# Mutating a minibinder against a Burkholderiaceae beta-lactamase-related protein

The starting design is a helical minibinder of 74 residues, and it has no reliably predicted position on its target, a beta-lactamase-related domain-containing protein from Burkholderiaceae. The target sequence used here may be a single domain of that protein.

Starting design: SSEEELLEFLKEQGHEIFKILYEFLIKNGNEDKLALFEEFMFRFSDSDKSVSEVLEIIEKMYRLLMELKFKKSD

Target: MKKRRISPEEFISKVNAELPRMPGYVHGMCVFLYPDGVDAAYASGYDVHPKSALTRGVVGYAASQVLFYFDVNPQISRVP

This is the structural model for those sequences.
Amino acid sequence: MKKRRISPEEFISKVNAELPRMPGYVHGMCVFLYPDGVDAAYASGYDVHPKSALTRGVVGYAASQVLFYFDVNPQISRVP
Amino acid sequence: SSEEELLEFLKEQGHEIFKILYEFLIKNGNEDKLALFEEFMFRFSDSDKSVSEVLEIIEKMYRLLMELKFKKSD
């Protein structure tokens, strides 16, 4: 199965769209490109809000659903 | 090829284990285990993985699931 390539911006959009469907989602959970305010071509990764282990788990699961179908180019990961 | 078929099968199995782990971790709220789960999700989703690397990640996920299911407190 070939995966479509998507940009970091599109990845963020797709993950945010998936989040409300994830078990454990709490209203207000979201993901965004990091560092905030830089051009997406220079983003080093993404971060989550609110900063909690629960949010990281829910976002991580949502992100895995997107990554099953899409390759993100350039590659990004969650900042620690 | 048969290696590609095996890789697809292993990715499907890993996805099922992720679902089970996720459900346990959300219910139990264990912060350290959620962080470890996130690491496995990220590594497993990396498209640059061999069969051997996928198997290693699946094994670690399975061990985590067994630890959570049977609770190794004490």
């Amino acid at each position: 199965m070939k995966k479509r390539r998507i940009s970091p911006e599109e990845f963020i959009s797709k993950v945010n769209a998936e989040l409300p469907r994830m078990p454990g989602y709490v209203h207000g959970m979201c993901v965004f490109l990091y560092p905030d305010g830089v051009d997406a071509a220079y983003a080093s990764g993404y971060d989550v809000h609110p900063k909690s282990a629960l949010t990281r788990g829910v976002v991580g699961y949502a992100a895995s659903q997107v990554l099953f179908y899409f390759d993100v180019n350039p590659q990004i990961s969650r900042v620690p | 090829s048969s290696e590609e078929e095996l890789l697809e099968f292993l990715k499907e199995q890993g996805h099922e284990i992720f679902k089970i782990l996720y459900e346990f971790l959300i219910k139990n709220g264990n912060e350290d285990k959620l962080a470890l789960f996130e690491e496995f999700m990220f590594r497993f989703s990396d498209s640059d993985k061999s069969v051997s690397e996928v198997l290693e990640i699946i094994e670690k996920m399975y061990r985590l699931l067994m630890e959570l299911k049977f609770k190794k407190s004490d």

Every structure below, and every gain, loss or lack of change, is estimated by computation rather than measured. Each candidate is made from the running best and compared with it. Mutations are always in the binder, and residues of the target are identified as such.

## Candidate 1: p.Tyr22Arg

With p.Tyr22Arg, the candidate scores below the starting design. The mutation replaces an aromatic ring in helix 1 with a flexible, positively charged side chain. Neither version can be placed on the target with confidence, so contacts cannot explain the difference. Tyr22 stays.

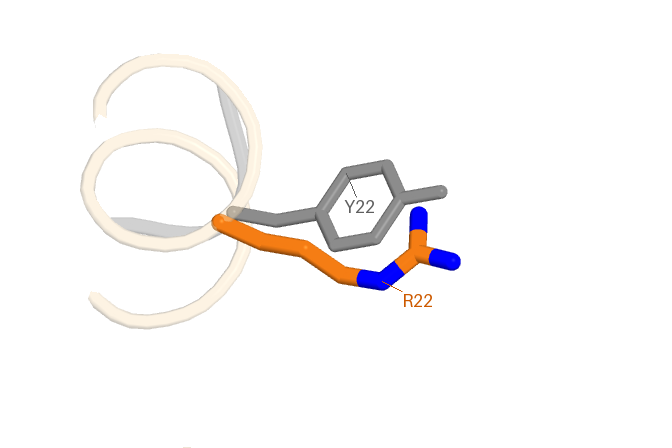
Close-up of p.Tyr22Arg with the old binder laid onto the new pose, the old side chain gray and the new one orange; target residues, blue in other close-ups, are too distant to be drawn. Here and below, any dashes link polar atoms that lie close in one sampled model; the text counts only contacts that most of the models share.

## Candidate 2: p.Phe18Tyr

The mutation p.Phe18Tyr is predicted to stabilize the complex. The binder now takes up a defined position, with Tyr18 of helix 1 resting against Tyr61 and Ser64 on a target helix.

Tyrosine is phenylalanine with an added hydroxyl. A ring with a polar tip plausibly suits this patch, which offers an aromatic side chain beside a small polar one. This candidate becomes the running best.

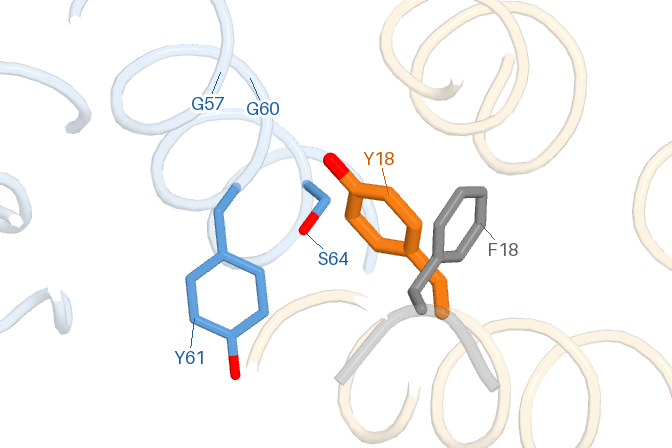
The site of p.Phe18Tyr, with target Gly57, Gly60, Tyr61 and Ser64.

## Candidate 3: p.His15Met and p.Tyr22Phe

Combining p.His15Met and p.Tyr22Phe, both in helix 1, makes predicted binding much weaker. In the running best, His15 lies against target Ser64, Gln65 and Phe68. Tyr22 meets target Pro23, Val58 and Tyr61, and hydrogen-bonds to the backbone of that proline.

Both replacements remove polar groups, and the binder no longer has a dependable placement. This comparison cannot divide the blame between them, and the pair is set aside.

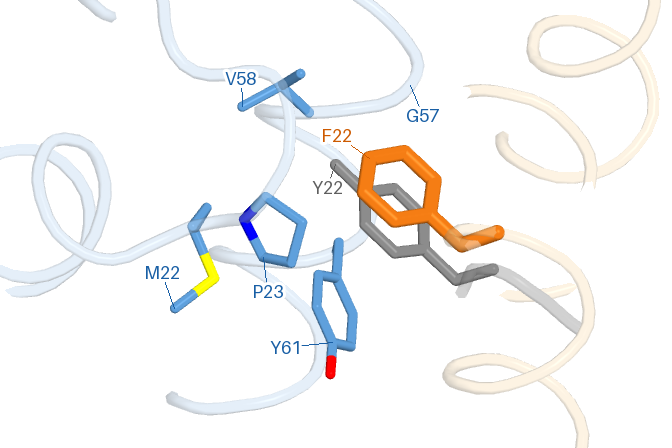
The p.Tyr22Phe mutation among target Met22, Pro23, Gly57, Val58 and Tyr61.

## Candidate 4: p.Tyr18Trp and p.Ser45Asp

Together, p.Tyr18Trp and p.Ser45Asp are predicted to destabilize the complex. Beforehand, Tyr18 contacts target Tyr61 and Ser64, while Ser45, in a binder loop, touches target Leu67. Afterward, the binder's position is uncertain.

Tryptophan may be too bulky for its site, or aspartate may put a charge too near the nonpolar leucine. Either could account for the result, and neither mutation is kept.

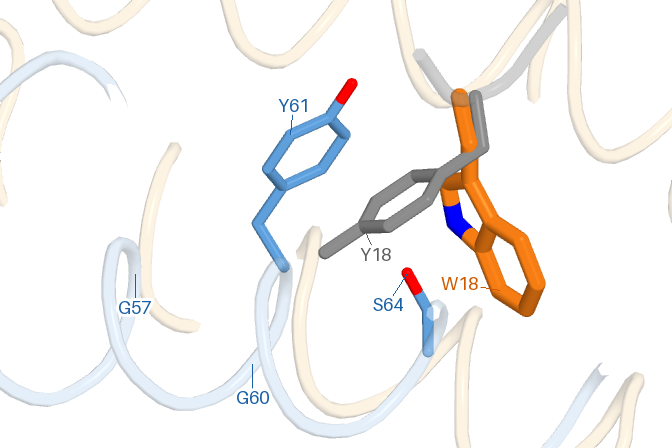
A view of p.Tyr18Trp beside target Gly57, Gly60, Tyr61 and Ser64.

## Candidate 5: p.His15Met and p.Ser45Thr

The candidate carrying p.His15Met and p.Ser45Thr scores above the running best and replaces it. Met15 contacts target Phe68, giving up histidine's contacts with target Ser64 and Gln65. Thr45 retains serine's contact with target Leu67, reaches target Phe68 as well, and forms a hydrogen bond from its own backbone to target Lys3.

Methionine's chain and threonine's extra methyl group both seem suited to this nonpolar patch, although their contributions are not separated. Effects also spread beyond the mutated sites: binder Ile26 gains a contact with target Gly24, while binder Glu38 loses a salt bridge to target Arg56.

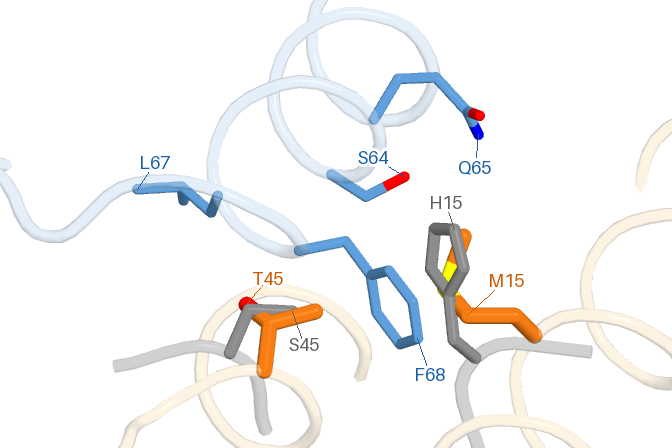
The mutations p.His15Met and p.Ser45Thr, with target Ser64, Gln65, Leu67 and Phe68.

## Candidate 6: p.Leu34Asn

Predicted binding is far weaker with p.Leu34Asn. Leu34, in helix 2, only grazes target Leu54 and Gly57, yet with asparagine there the binder cannot be placed reliably.

Such light contacts hardly explain so large a loss. A polar amide may be costly to bury here, or asparagine, a poorer helix former than leucine, may unsettle the binder itself. Leu34 is retained.

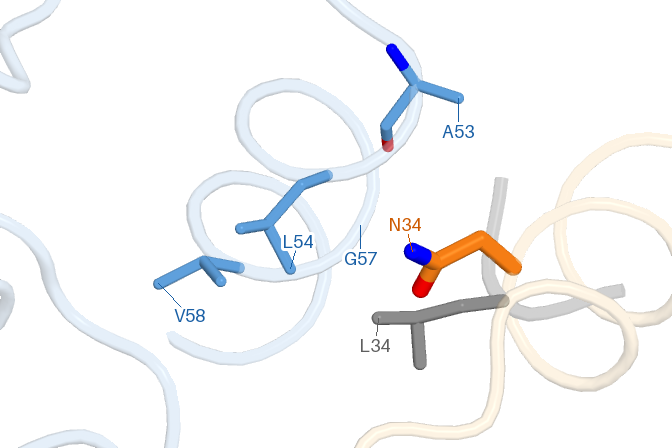
The p.Leu34Asn variant laid onto the earlier design's pose, with target Ala53, Leu54, Gly57 and Val58.

## Candidate 7: p.Glu8Asp

The mutation p.Glu8Asp leaves predicted binding about the same. Glu8 in helix 1 brushes target Met1, whereas the shorter aspartate hydrogen-bonds to that residue's backbone. A bond to a chain end, which is often mobile and exposed to water, may be worth little. The running best keeps Glu8.

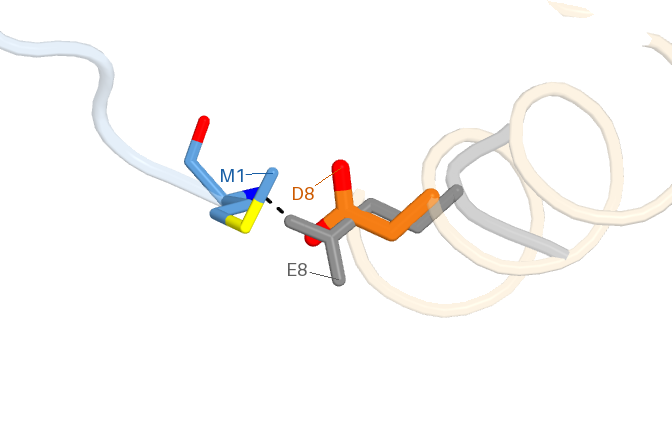
Close-up of p.Glu8Asp next to target Met1.

## Candidate 8: p.Ile26Phe

Introducing p.Ile26Phe is predicted to destabilize the complex. Ile26 in helix 1 sits against the target loop at Pro23 and Gly24. Phenylalanine keeps those contacts and extends to target Leu54, while binder Met41 newly meets target Gly60, Ala63 and Leu67.

The added contacts do not explain the loss. Perhaps accommodating the larger ring strains the fit, a reminder that touching more of the target need not help. Ile26 stays.

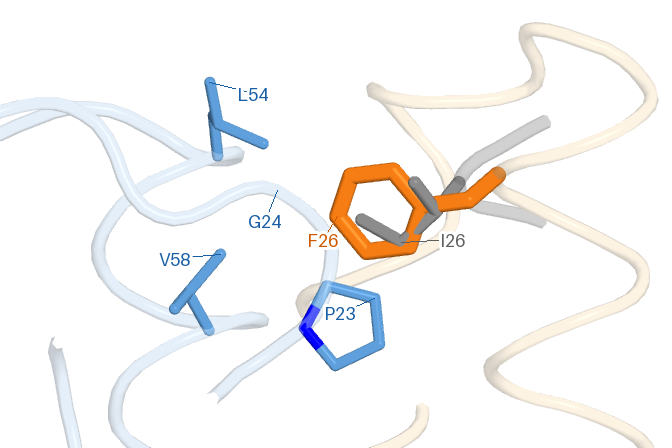
The site of p.Ile26Phe, with target Pro23, Gly24, Leu54 and Val58.

## Candidate 9: p.Tyr22Phe

On its own, p.Tyr22Phe scores far below the running best. It removes just the hydroxyl through which Tyr22 bonds to the backbone of target Pro23. The ring that lay against target Pro23, Val58 and Tyr61 remains, but the binder loses its well-defined position.

That hydrogen bond therefore appears to be an anchor, and its removal could be enough to explain candidate 3. Tyr22 is kept.

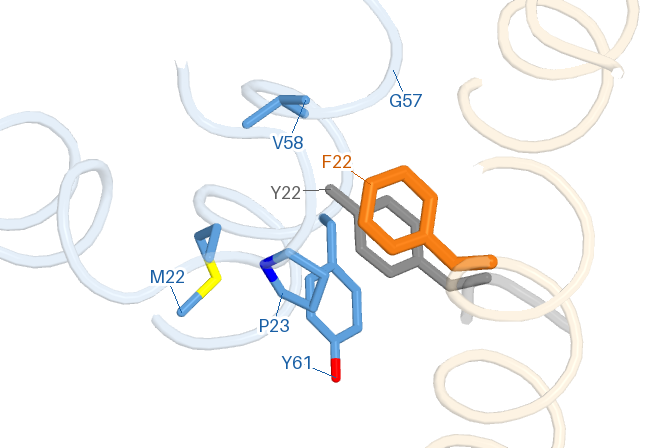
A view of p.Tyr22Phe with target Met22, Pro23, Gly57, Val58 and Tyr61.

## Candidate 10: p.Phe9Ala, p.Phe42Gln and p.Ser52Lys

Predicted binding is stronger with p.Phe9Ala, p.Phe42Gln and p.Ser52Lys, and all three are carried forward. Positions 9 in helix 1 and 52 in helix 3 make no consistent contact with the target before or after. In helix 2, Phe42 lies against target Tyr46, Ala63 and Leu67, whereas Gln42 only skims target Ser77 and Arg78.

These contacts offer no clear reason for the gain. Relief of crowding at position 42 is possible, as is an effect within the binder, and no single mutation can take the credit.

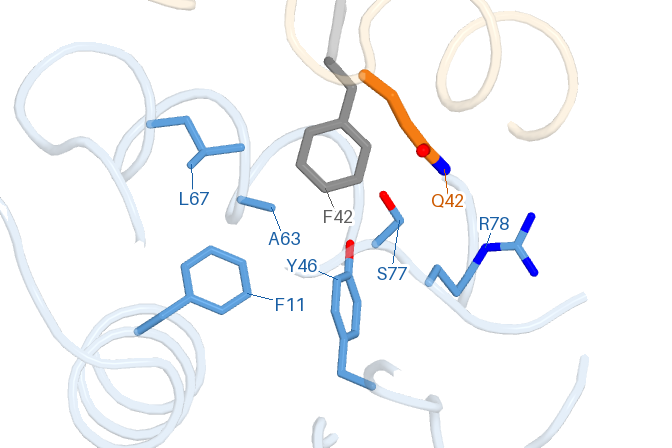
The p.Phe42Gln mutation, with target Phe11, Tyr46, Ala63, Leu67, Ser77 and Arg78.

## Candidate 11: p.Tyr18Met

With p.Tyr18Met, predicted binding weakens. In the running best, Tyr18 presses against target Tyr61 and Ser64 and hydrogen-bonds to the backbone of Tyr61. Methionine makes only glancing contact with them and lacks that bond.

The rest of the interface adjusts. Binder Met41 gains contacts with target Gly60 and Tyr61, and Thr45 with target Ser64, but binder Met15, Glu31 and Ala35 lose touch with target Ser64, Leu54 and Ala53, respectively. A flexible chain seems a poor substitute for the rigid, hydroxyl-bearing ring, and Tyr18 remains.

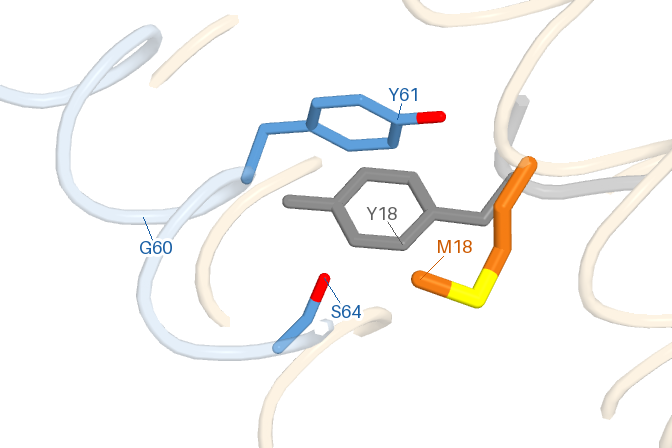
Close-up of p.Tyr18Met beside target Gly60, Tyr61 and Ser64.

## Candidate 12: p.Glu31Phe

The mutation p.Glu31Phe is predicted to stabilize the complex. Glu31 in helix 2 places a charged side chain against target Leu54. Phenylalanine covers both that leucine and the neighboring target Ala53.

Neither target side chain can pair with a charge, so the likely benefit is a better match of nonpolar surfaces. Phe31 joins the running best.

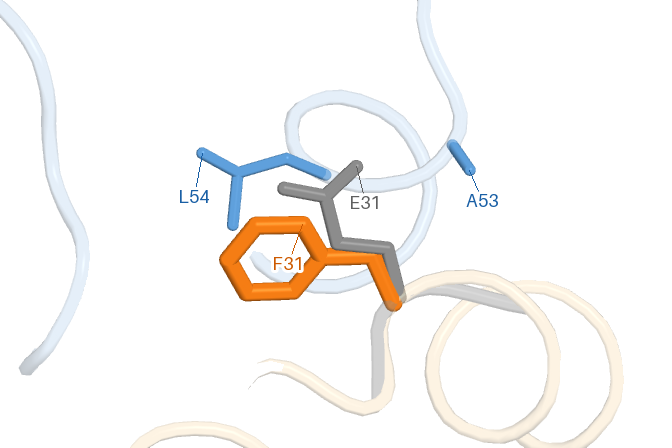
The site of p.Glu31Phe, with target Ala53 and Leu54.

## Candidate 13: p.Ile26Phe, p.Glu38Asp and p.Gln42Met

The combination of p.Ile26Phe, p.Glu38Asp and p.Gln42Met scores far below the running best. Phe26 again adds target Leu54 to its loop contacts. Glu38, in helix 2, lies along target Arg56, Gly60 and Arg78 and forms a salt bridge with Arg78; aspartate preserves only the bridge. Gln42, which in the running best hydrogen-bonds to target Tyr46, gives way to a methionine resting against target Tyr46 and Leu67.

Phe26 is already unfavorable alone in candidate 8, but the shorter acid and the lost hydrogen bond may add to the cost. None of the three is adopted.

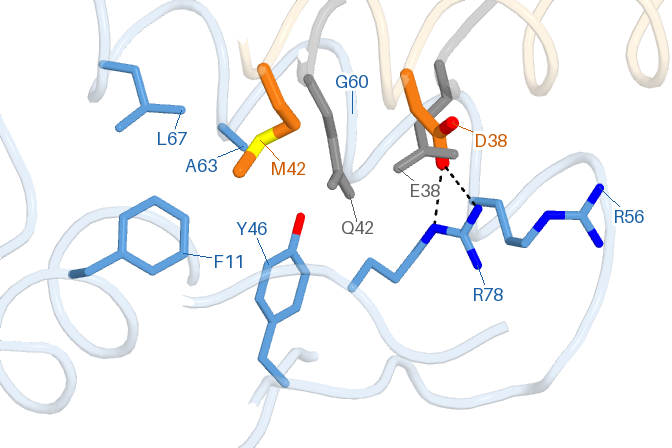
The mutations p.Glu38Asp and p.Gln42Met, with target Phe11, Tyr46, Arg56, Gly60, Ala63, Leu67 and Arg78.

## Candidate 14: p.Gln42Val

Predicted binding strengthens with p.Gln42Val. Glutamine's hydrogen bond to target Tyr46 disappears, and valine settles against target Gly60. Nearby, binder Thr45 gains a hydrogen bond to target Lys3.

Glycine has no side chain, so it allows a neighboring helix to approach closely. A compact nonpolar residue may suit that spot well enough to outweigh the lost bond. Val42 is carried forward.

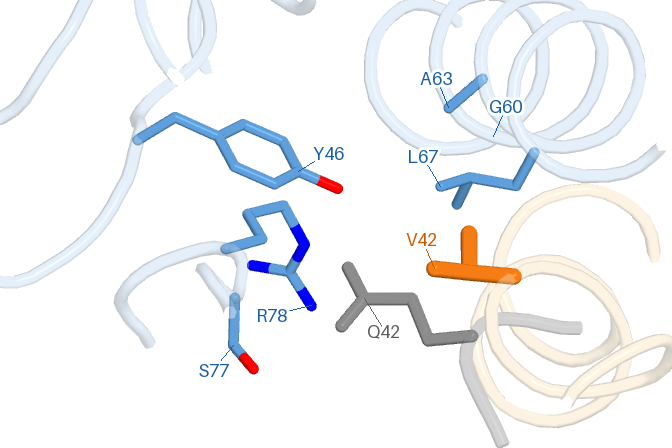
A view of p.Gln42Val with target Tyr46, Gly60, Ala63, Leu67, Ser77 and Arg78.

## Candidate 15: p.Glu38Asp

Taken alone, p.Glu38Asp is predicted to destabilize the complex. In the running best, Glu38 forms salt bridges with both target Arg56 and Arg78, and lies against them and target Gly60. Aspartate retains just the bridge to Arg78.

The charge is unchanged, but the side chain is one methylene shorter, which suggests that reach matters here. Glu38 stays.

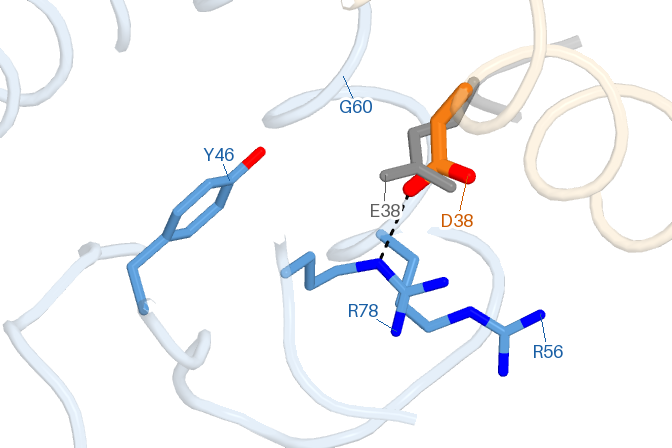
The p.Glu38Asp mutation among target Tyr46, Arg56, Gly60 and Arg78.

## Candidate 16: p.Lys11Arg

The p.Lys11Arg candidate scores about level with the running best. Lysine and arginine at this helix 1 position each make only marginal contact with target Phe68. Exchanging one long, positive side chain for another at the rim of the interface apparently matters little, and Lys11 is retained.

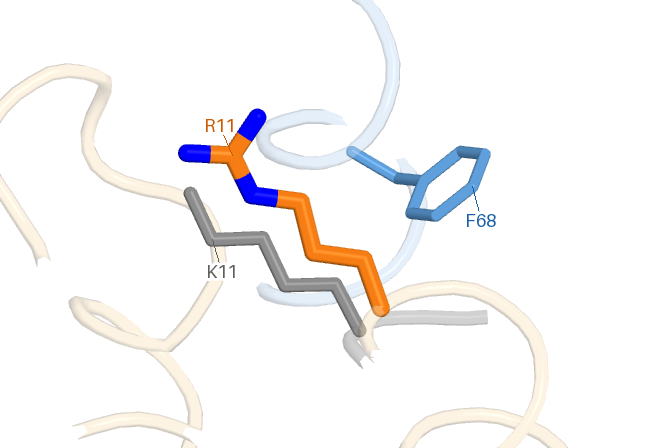
Close-up of p.Lys11Arg near target Phe68.

## Candidate 17: p.Glu23His and p.Val42Gln

Pairing p.Glu23His with p.Val42Gln makes predicted binding much weaker. In helix 1, binder His23 makes fuller contact with target Pro23 than glutamate does. Gln42, however, gives up valine's contact with target Gly60 and only brushes target Tyr46 and Arg78.

Binder Glu38 also loses its salt bridge to target Arg56. Thr45 comes to rest against target Leu67 but loses hydrogen bonds to that residue's backbone and to target Lys3. The result agrees with candidate 14's preference for valine, although histidine may share the responsibility. Both mutations are dropped.

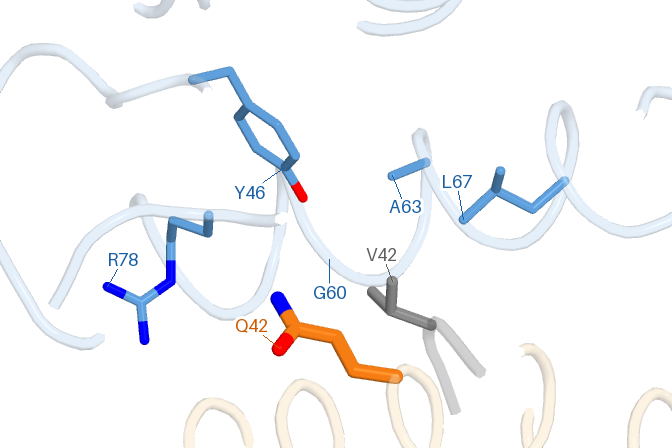
The site of p.Val42Gln, with target Tyr46, Gly60, Ala63, Leu67 and Arg78.

## Candidate 18: p.Tyr22Phe and p.Glu38Asp

Together, p.Tyr22Phe and p.Glu38Asp are predicted to destabilize the complex greatly. Here Phe22 keeps the ring contacts with target Pro23, Val58 and Tyr61, but lacks the hydrogen bond to the proline's backbone. Asp38 still touches target Gly60 and pairs with target Arg78, while losing target Arg56.

Each mutation is unfavorable alone in an earlier candidate, so both probably contribute. Preserving ring shape and charge does not seem to make up for the missing polar links, and the running best is unchanged.

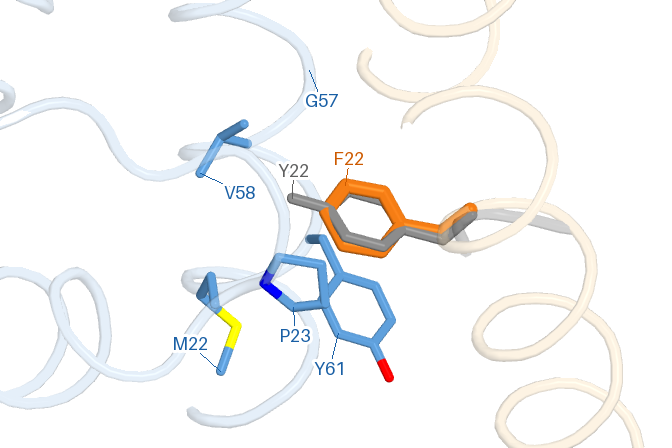
Close-up of p.Tyr22Phe with target Met22, Pro23, Gly57, Val58 and Tyr61.

## The final design

The overall best is candidate 14, which scores far above the starting design and has a confidently predicted interface. Relative to the start, it carries p.Phe9Ala, p.His15Met, p.Phe18Tyr, p.Glu31Phe, p.Phe42Val, p.Ser45Thr and p.Ser52Lys.

Final design: SSEEELLEALKEQGMEIYKILYEFLIKNGNFDKLALFEEFMVRFTDSDKSVKEVLEIIEKMYRLLMELKFKKSD

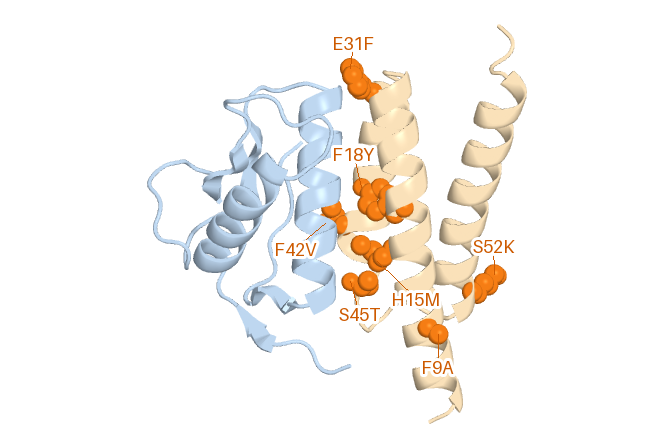
The whole final complex, with the target pale blue, the binder pale orange and the side chains that differ from the start shown as orange spheres.

## What this target wants from a binder

Along helix 1, the predictions favor tyrosines at positions 18 and 22. Both rings meet target Tyr61, and their hydroxyls bond to the target backbone at Tyr61 and Pro23, respectively. Binder Lys19 also leans on target Tyr61, Glu12 and Met15 cover target Phe68, and Ile26 fits against target Pro23 and Gly24.

Along helix 2, they favor nonpolar residues facing the target helix: Phe31 at target Ala53 and Leu54, Leu34 at target Gly57, and compact Val42 at target Gly60. Position 38 does better with an acid long enough to reach both target Arg56 and Arg78. Binder Arg43 adds a hydrogen bond to target Ser77, and Thr45 in the following loop links to target Lys3, Leu67 and Phe68, though its predicted benefit is seen only together with Met15.

The predictions disfavor removing the hydroxyl at position 22, replacing the ring at 18 with methionine, putting asparagine at 34, shortening the acid at 38 and enlarging 26 to phenylalanine. Conservative swaps at the peripheral positions 8 and 11 make little predicted difference.